A single arginine stands out in this binding site, the only charged residue on a surface made largely of hydrophobic side chains. The target is a putative pyridoxamine 5'-phosphate oxidase domain-containing protein from Azospirillum, and its partner is a helical minibinder of 69 residues. Every structure and outcome here is computed, and none comes from measurement.

Target sequence: MTDVAAAGLQPGGGLGDATIAFLARRVSVSVASSDRANRPCVGRALGARASADGARLTVLVDGRANAALVAAVAETGRLAVVISEPSTHRSIQVKGDTAVVATPTADEAALPAHHTDLFVAELVGIGFTEPFVRTVCAHDPADLVALHLRPGAVFDQTPGPNAGAPLSTRVPP

Starting binder: MEFEKDIEKLKEYYEQFKEKVKELAEKFNKEFAEEILEEADDYLKNKNYIKFFKILEKIRFLVFFVSPK

The two are predicted to dock like this:
């Protein structure tokens, strides 16, 4: 937990190496945006990866299942990405308002298969069955959409001493 | 569909977060929070366990994402 918080944003605004390494673990990824009317949209990402310098976070979503979220990102650039390790509850949030929607590259389109294998292993280790987890992750590859974010802020969201207080007061700086 | 072990785990998670989401409803976006909990209850009642998992992911988001910013 402490390594993720310590590696927040580097000077110059990129994600630190500890945060980049956390994204490669057996993690779940959730995404949220809001439109110009501030209506929230929340969804599941199928994979995530940071660039080597940490300046760019890419998440893959099912564009059919998340059409409103994708439209909100295209409209406002707002994107929040929560990455959680289910077995430990370690969690971080990466936010920014410069996100863009794109067609995945071939390398990016391959991320969900790898992410699914890792996520299956993690959830099986905490009591879920593999067929269930694979059904949750199922999608049509033709529906994949990439969301690219230049990180603006990073927060440690790991549950801690403030468990039980209102959520609005528990988000670390 | 035979996800009975999975659903026992999901119910456990739902109960852990349900009260926290109710508390947040009064501070953040009451209508959104109430709608998401009602939707979760409906999926569970109707045994739509894949959608129940997915709505629980949104509930986890609400717990972690609500920021006083």
């Amino acid at each position: 937990m402490t390594d993720v918080a310590a590696a927040g944003l580097q000077p110059g605004g990129g994600l630190g190496d500890a945060t980049i390494a956390f994204l490669a673990r057996r993690v779940s990824v959730s995404v949220a945006s809001s439109d110009r009317a501030n209506r929230p949209c929340v969804g599941r990402a199928l994979g995530a990866r940071a660039s080597a310098d940490g300046a760019r976070l890419t998440v893959l979503v099912d564009g059919r299942a998340n059409a409103a979220l994708v439209a909100a990102v295209a409209e406002t650039g707002r994107l929040a990405v929560v990455i959680s390790e289910p077995s430990t509850h370690r969690s971080i949030q990466v936010k920014g308002d410069t996100a863009v929607v794109a067609t995945p590259t071939a390398d990016e389109a391959a991320l969900p298969a790898h992410h699914t294998d890792l996520f299956v292993a993690e959830l099986v280790g905490i009591g879920f069955t593999e067929p269930f987890v694979r059904t949750v992750c199922a999608h049509d590859p033709a529906d994949l959409v990439a969301l690219h974010l230049r990180p603006g802020a990073v927060f440690d969201q790991t549950p801690g001493p403030n468990a039980g207080a209102p959520l609005s007061t528990r988000v670390p700086p | 569909m035979e996800f009975e072990k999975d659903i026992e785990k999901l119910k456990e998670y739902y109960e852990q977060f349900k009260e926290k989401v109710k508390e947040l409803a009064e501070k953040f976006n009451k209508e959104f929070a109430e709608e998401i909990l009602e939707e979760a209850d409906d999926y569970l009642k109707n045994k739509n366990y894949i959608k129940f998992f997915k709505i629980l992911e949104k509930i986890r988001f609400l717990v972690f994402f609500v920021s006083p910013k």

The binder's first helix lies against the target loop around F128. Its third helix runs from the target's helical F132 and V136, past the arginine, R44, to the strands carrying V42 and V82. Each mutant is made from the best design so far, called the baseline, and compared with it. All changes are in the binder.

How would you rate I50L, E57L and V66W together for affinity: positive, negative or null?

Prediction: Negative, most likely. In the third helix, I50 rests on target F132, T135 and V136, while leucine misses V136. L57 still lies against target R44 but cannot form glutamate's salt bridge. Loop position 66 makes no lasting contact with either side chain. The binder also shifts, and its F53 leaves target F119. Lost packing and the lost charge pair may both contribute.

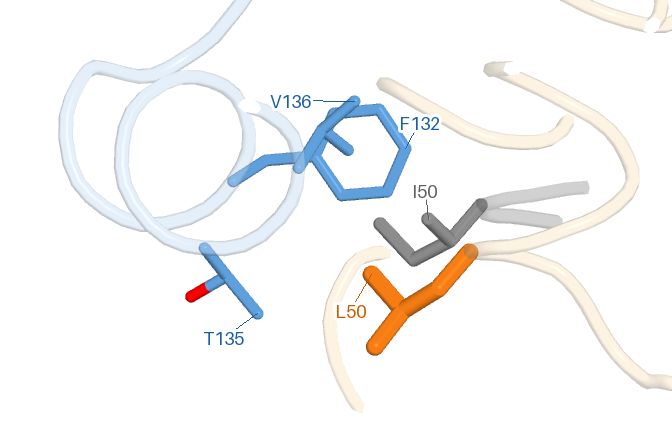
I50L beside target F132, T135 and V136, with the old side chain in gray, the new one in orange and target residues in blue. These views use one predicted model apiece and draw its polar contacts as dashes; the description keeps to bonds found in a majority of the models.

Does a mutant with N29R, K54Y and K58M bind the target more tightly than the baseline?

Prediction: No; binding is far weaker. The binder's loop residue N29 only grazes target P40, while K54 and K58 in the third helix lean on target V136 and V42. Lysine can lay its carbon chain on a valine and keep its charge in water, which may suit these spots. The mutant has no reliable modelled placement, so the cause stays open.

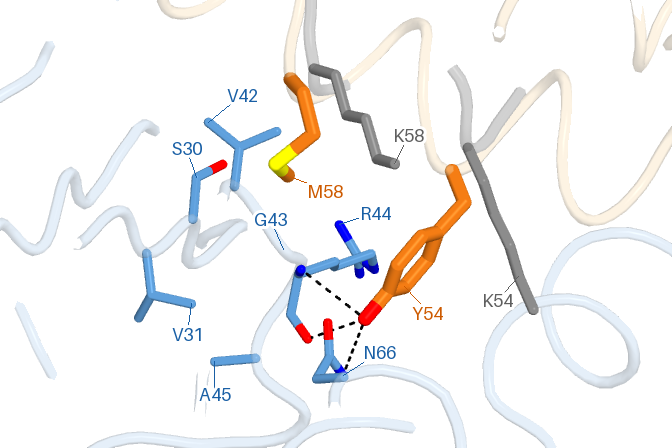
K54Y and K58M near target S30, V42 and R44.

Is the combined effect of L10G, E57K and L62A on affinity enhancing, neutral or detrimental?

Prediction: Strongly detrimental. In the baseline, L10 sits against target F128 and F132, E57 pairs with target R44, and L62 has no regular contact. Glycine removes a hydrophobic side chain and tends to loosen a helix, while K57 would bring a positive charge toward arginine. Either could hurt, but no dependable complex emerges to show how.

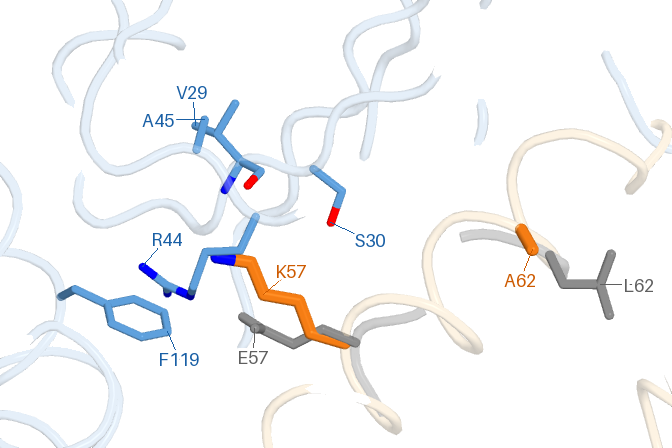
E57K and L62A, overlaid on the baseline's pose, near target S30, R44 and F119.

If the binder carried N48D, F64V and V66A, would its binding get stronger?

Prediction: No, it would stay about the same. Loop positions 48 and 66 have no persistent target contact before or after. Near the end of the third helix, F64 lies on target Q157 and P159; valine touches V82 and Q157 and forms a backbone hydrogen bond to Q157. As the binder moves, its N29 gains target P40 and its F65 loses target V82. These exchanges may cancel, and a ring at 64 seems dispensable here.

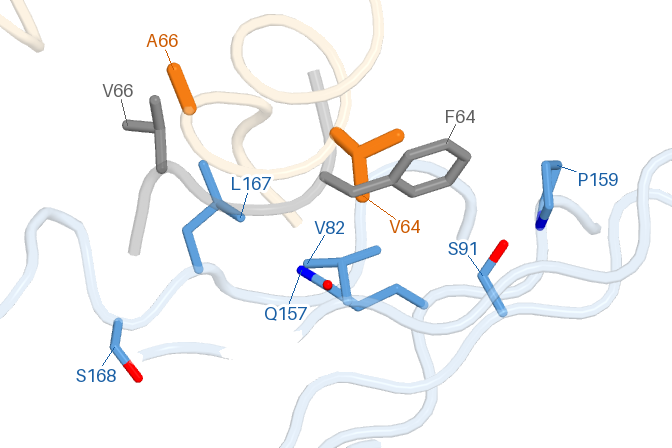
F64V and V66A near target V82, Q157 and P159.

Would you rate D6T, F64T and F65W as positive, negative or null for affinity?

Prediction: Probably negative. D6, in the first helix, hydrogen bonds to target T129, including its backbone, and fits against F128 and F132. Threonine keeps F128 but bonds to the backbone of target G127 instead. T64 retains only target Q157, and the bulkier W65 trades target V82 and Q93 for P40. The binder's F3, K9 and L10 also lose packing as it shifts, suggesting a poorer fit at both ends of the interface.

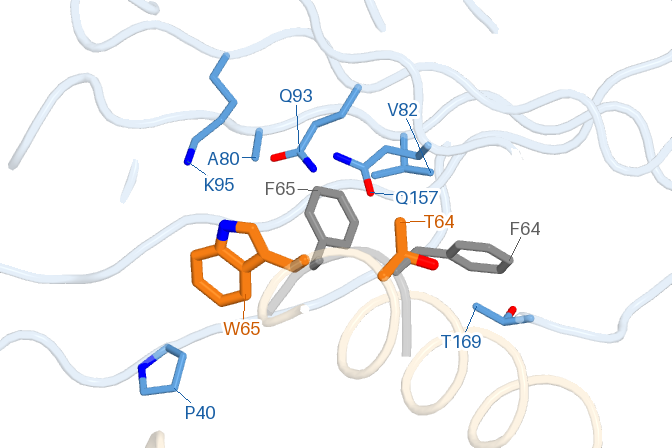
F65W and F64T near target P40, V82, Q93 and Q157.

With Y13M, E19K and L24M, does the binder hold the target more tightly than the baseline does?

Prediction: Yes, it binds more tightly. All three lie in the first helix. Y13 only brushes target F128, whereas flexible methionine settles against the ring; positions 19 and 24 have no lasting target contact. The binder shifts, bringing its K5 to target G127 and its L62 to V42, while F32 and E57 lose packing on target P40 and R44. M13 is a plausible contributor, though its effect is not isolated. All three changes enter the baseline.

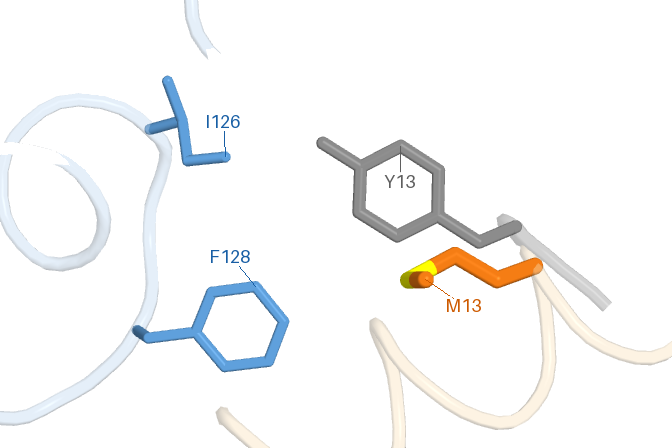
Y13M beside target I126 and F128.

How would you classify Y49R for affinity: enhancing, neutral or detrimental?

Prediction: Detrimental, by a wide margin. Tyrosine and arginine at this third-helix position both just skim target F132. The differences appear elsewhere: binder F3 loses target P131 and F132, and D6 loses packing on target F128, although F32 regains P40. The tyrosine may support the binder's arrangement around F132 in a way that a charged side chain cannot.

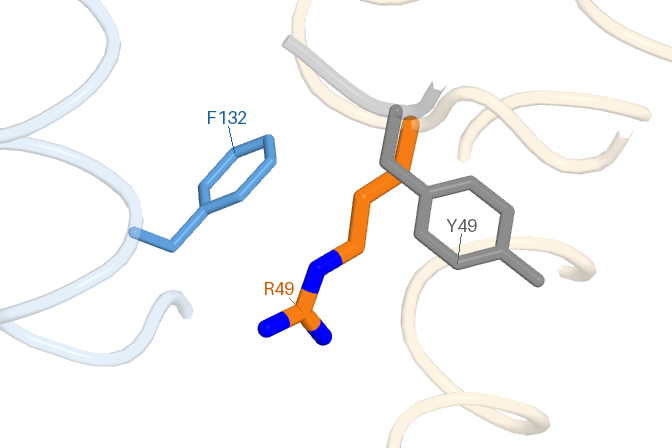
Y49R beside target F132.

Would Y49M make the binder's grip on the target stronger?

Prediction: No, it would weaken instead. Methionine, like tyrosine, hardly reaches target F132, and binder F32 and E57 even recover packing on target P40 and R44. The contacts do not explain the decline. It is smaller than with arginine, which suggests that hydrophobic character replaces part of what the aromatic ring provides.

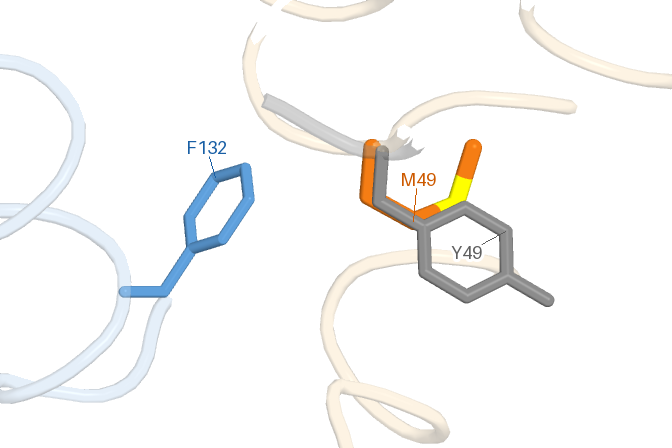
Y49M next to target F132.

Is M13W positive, negative or null for affinity?

Prediction: Null, most likely. Tryptophan rests on target F128 just as methionine does, and the larger ring finds no new partner. This first-helix position appears to have room for either shape. The baseline keeps M13.

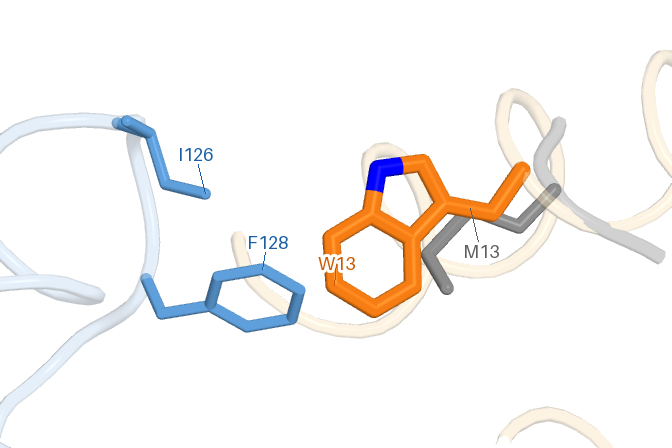
M13W near target I126 and F128.

Does the K9I mutant bind more tightly than the baseline?

Prediction: Yes, binding is tighter. From the first helix, K9 hydrogen bonds to the backbone of target I126 and lies along I126, G127 and F128. Isoleucine keeps only the packing on G127 and F128. A compact hydrophobic side chain may cover this loop at less cost than a flexible, charged one, and an exposed hydrogen bond often adds little because water competes for it. K9I joins the baseline.

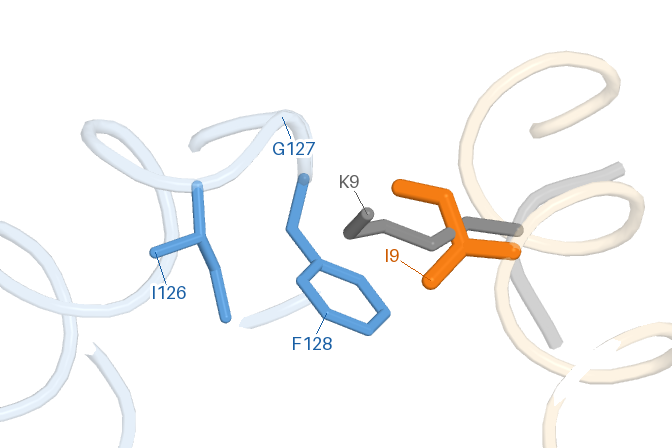
K9I against target I126, G127 and F128.

Do F53I, L62R and F64I together have an enhancing, neutral or detrimental effect on affinity?

Prediction: Strongly detrimental. From the third helix, F53 reaches into a hydrophobic pocket formed by target F119, L123, F128, F132 and V136. The shorter isoleucine touches only F132 and V136. R62 loses leucine's faint contact with target V42, while I64 sits more firmly on target Q157. The binder moves, and although its F65 gains target A80, its I50 leaves target F132, T135 and V136. An underfilled pocket is a likely cause, though the other changes may share in it.

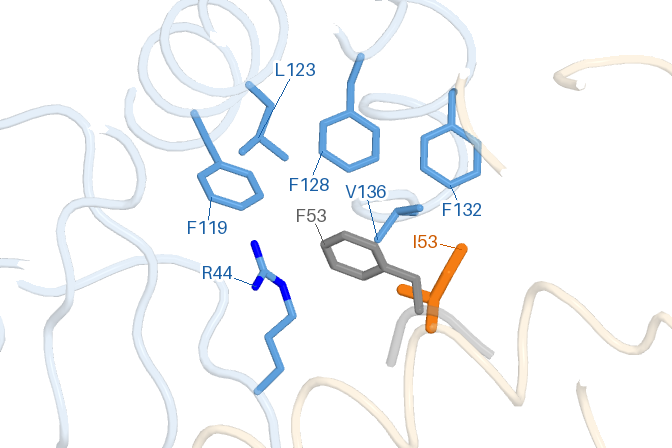
F53I among target F119, L123, F128, F132 and V136.

If the binder carried D6H, K58I and F65S, would it bind more strongly?

Prediction: No, it would bind far more weakly. Histidine replaces the aspartate that hydrogen bonds to target T129, and branched isoleucine replaces the lysine lying on target V42. Serine removes the ring that now meets target V82, S91 and Q157, at a position that also makes a backbone hydrogen bond to Q93. Separate parts of the interface are altered at once, and the mutant's placement is too uncertain to tell their effects apart.

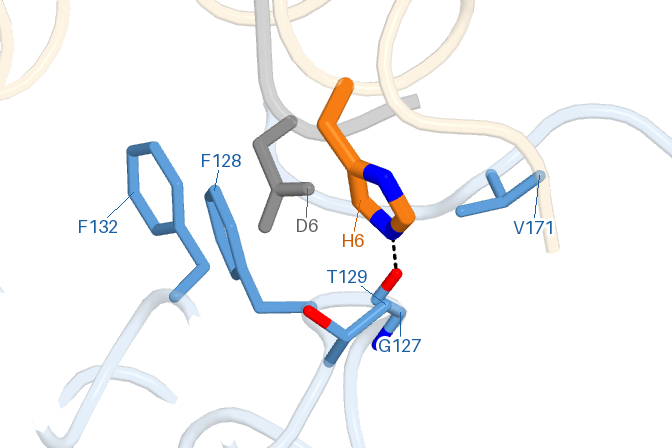
D6H near target G127, F128, T129 and F132.

How would you rate K5Y for affinity: positive, negative or null?

Prediction: Most likely very negative. K5, early in the first helix, only grazes target G127, and tyrosine makes no lasting target contact. So small a difference does not account for so large an effect. Lysine's charge or its good fit to an exposed helix may matter, but that is conjecture.

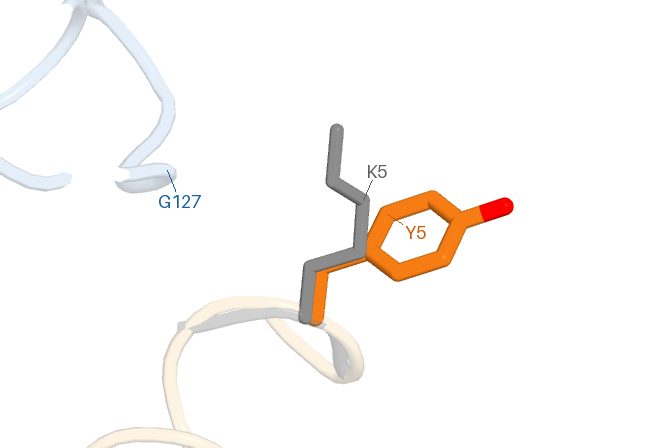
K5Y near target G127.

Does a mutant with F3K, F61L and K69E bind more tightly than the baseline?

Prediction: No; binding is much weaker. F3, just before the first helix, covers target P131 and F132, while lysine moves to T129. In the third helix, F61 rests on target S30, A32, V42 and V82; leucine keeps these and adds V31. Terminal position 69 has no steady contact either way. The binder shifts and its F65 gains packing on target Q93. Losing either aromatic ring could be costly, however many neighbours the replacement touches.

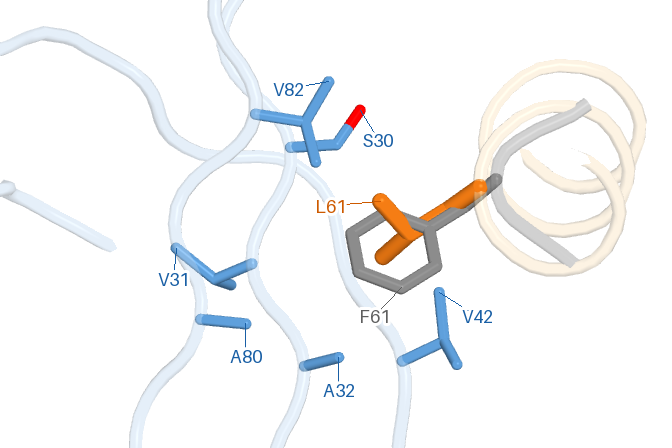
F61L over target S30, V31, A32, V42 and V82.

Should F3H, F61M and F64L together be classed as enhancing, neutral or detrimental for affinity?

Prediction: Heavily detrimental. H3 keeps target F132 but loses P131. M61 retains phenylalanine's partners and extends to target V31 and A80, while L64, like F64, scarcely meets target Q157. The binder repositions, bringing its Y49 onto target F132. Perhaps a flexible chain fits the strand surface less snugly than a flat ring, but the loss at position 3 is an equally possible cause.

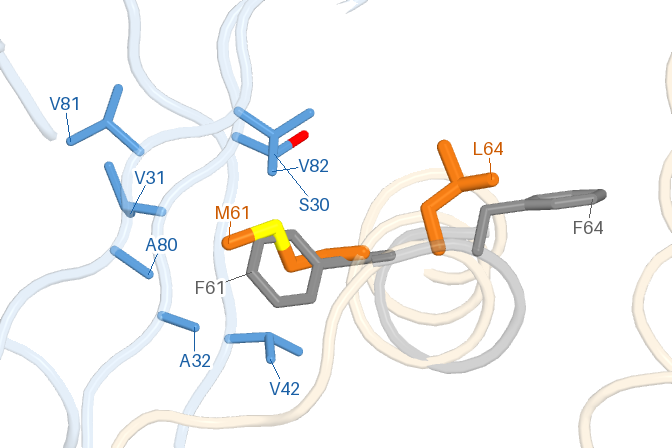
F61M and F64L near target S30, A32, V42, A80 and V82.

Would F3Y, F61D and F64I strengthen binding to the target?

Prediction: No, they would weaken it greatly. Y3 also keeps target F132 and loses P131. D61 touches and hydrogen bonds to target S30 but abandons A32, V42 and V82, placing a charge by a hydrophobic patch. I64 reaches target V82 and Q157. As the binder shifts, its F65 slides from target S91 and Q157 toward V31, A32 and A80. Positions 3 and 61 have again changed together, so their contributions cannot be separated.

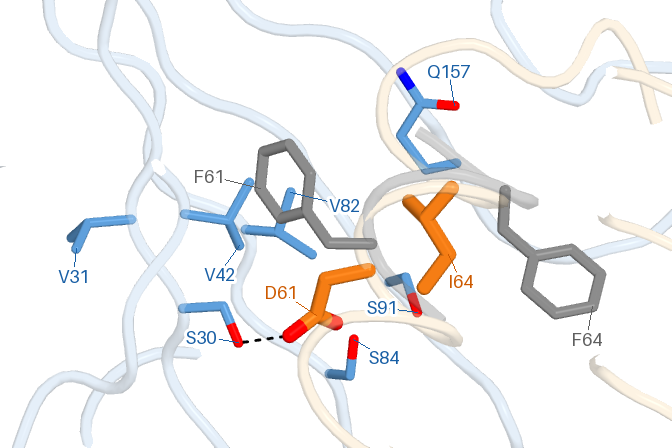
F61D and F64I near target S30, V42, V82 and Q157.

Would you call K5M positive, negative or null for affinity?

Prediction: Negative, most likely. Methionine brushes target G127 as lightly as lysine does, so the contacts offer no explanation. The drop is milder than with tyrosine. Both replacements remove a positive charge, while methionine better preserves lysine's slender shape, hinting that charge and shape may each count.

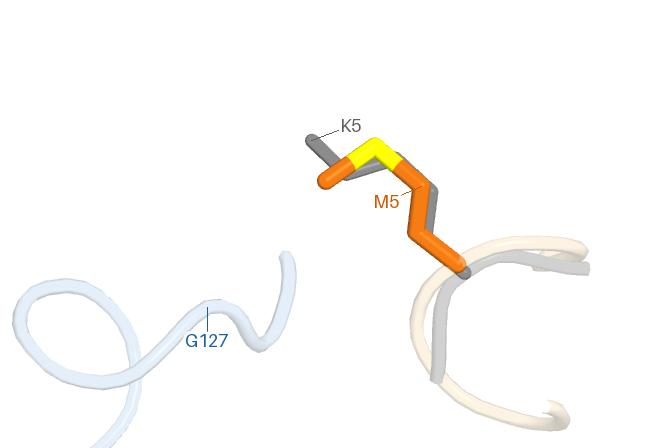
K5M beside target G127.

With K5S, D6I and K54F, does the binder attach more tightly than the baseline?

Prediction: No; binding is far weaker. Serine removes the lysine near target G127, isoleucine cannot make aspartate's side-chain hydrogen bonds to target T129, and phenylalanine replaces the lysine on target V136. No trustworthy complex is obtained. Each position has featured in other weakened mutants, so none can be singled out.

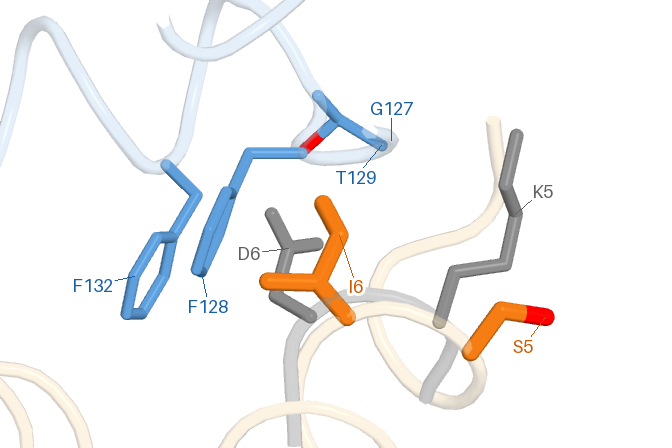
D6I and K5S, overlaid on the baseline's pose, near target G127, F128, T129 and F132.

The best design overall carries K9I, Y13M, E19K and L24M. It is predicted to bind far better than the starting binder, and its interface is modelled with confidence.

Final binder: MEFEKDIEILKEMYEQFKKKVKEMAEKFNKEFAEEILEEADDYLKNKNYIKFFKILEKIRFLVFFVSPK

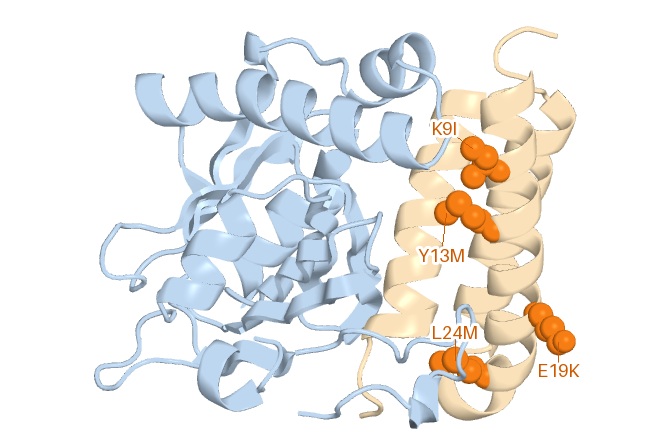
The whole final complex, with the target in pale blue, the binder in pale orange and side chains that differ from the start as orange spheres.

The predictions favor hydrophobic cover around target F128 and F132. In the final model, binder F53 fills the pocket they form with F119, L123 and V136, with I50 and L10 alongside and F3 over target P131 and F132. At the edge of this patch, isoleucine is preferred to lysine at binder position 9, and methionine or tryptophan serves at 13. On the target's strands, binder F61 covers S30, A32, V42 and V82, F65 lies on V82 and S91, and K58 leans on V42; position 64 appears more forgiving.

The modelled interface also uses well-placed polar partners: binder D6 for target T129, E57 for R44, and R60 for S84. Much of the support for these positions comes from the structure or from combined changes, so individual contributions remain uncertain.

The predictions argue against shrinking the central aromatic side chains, putting charge on the hydrophobic strand patch, or removing the acidic partners of target T129 and R44. They also favor keeping binder K5 and Y49, which hardly touch the target yet lose predicted affinity with every single replacement tried.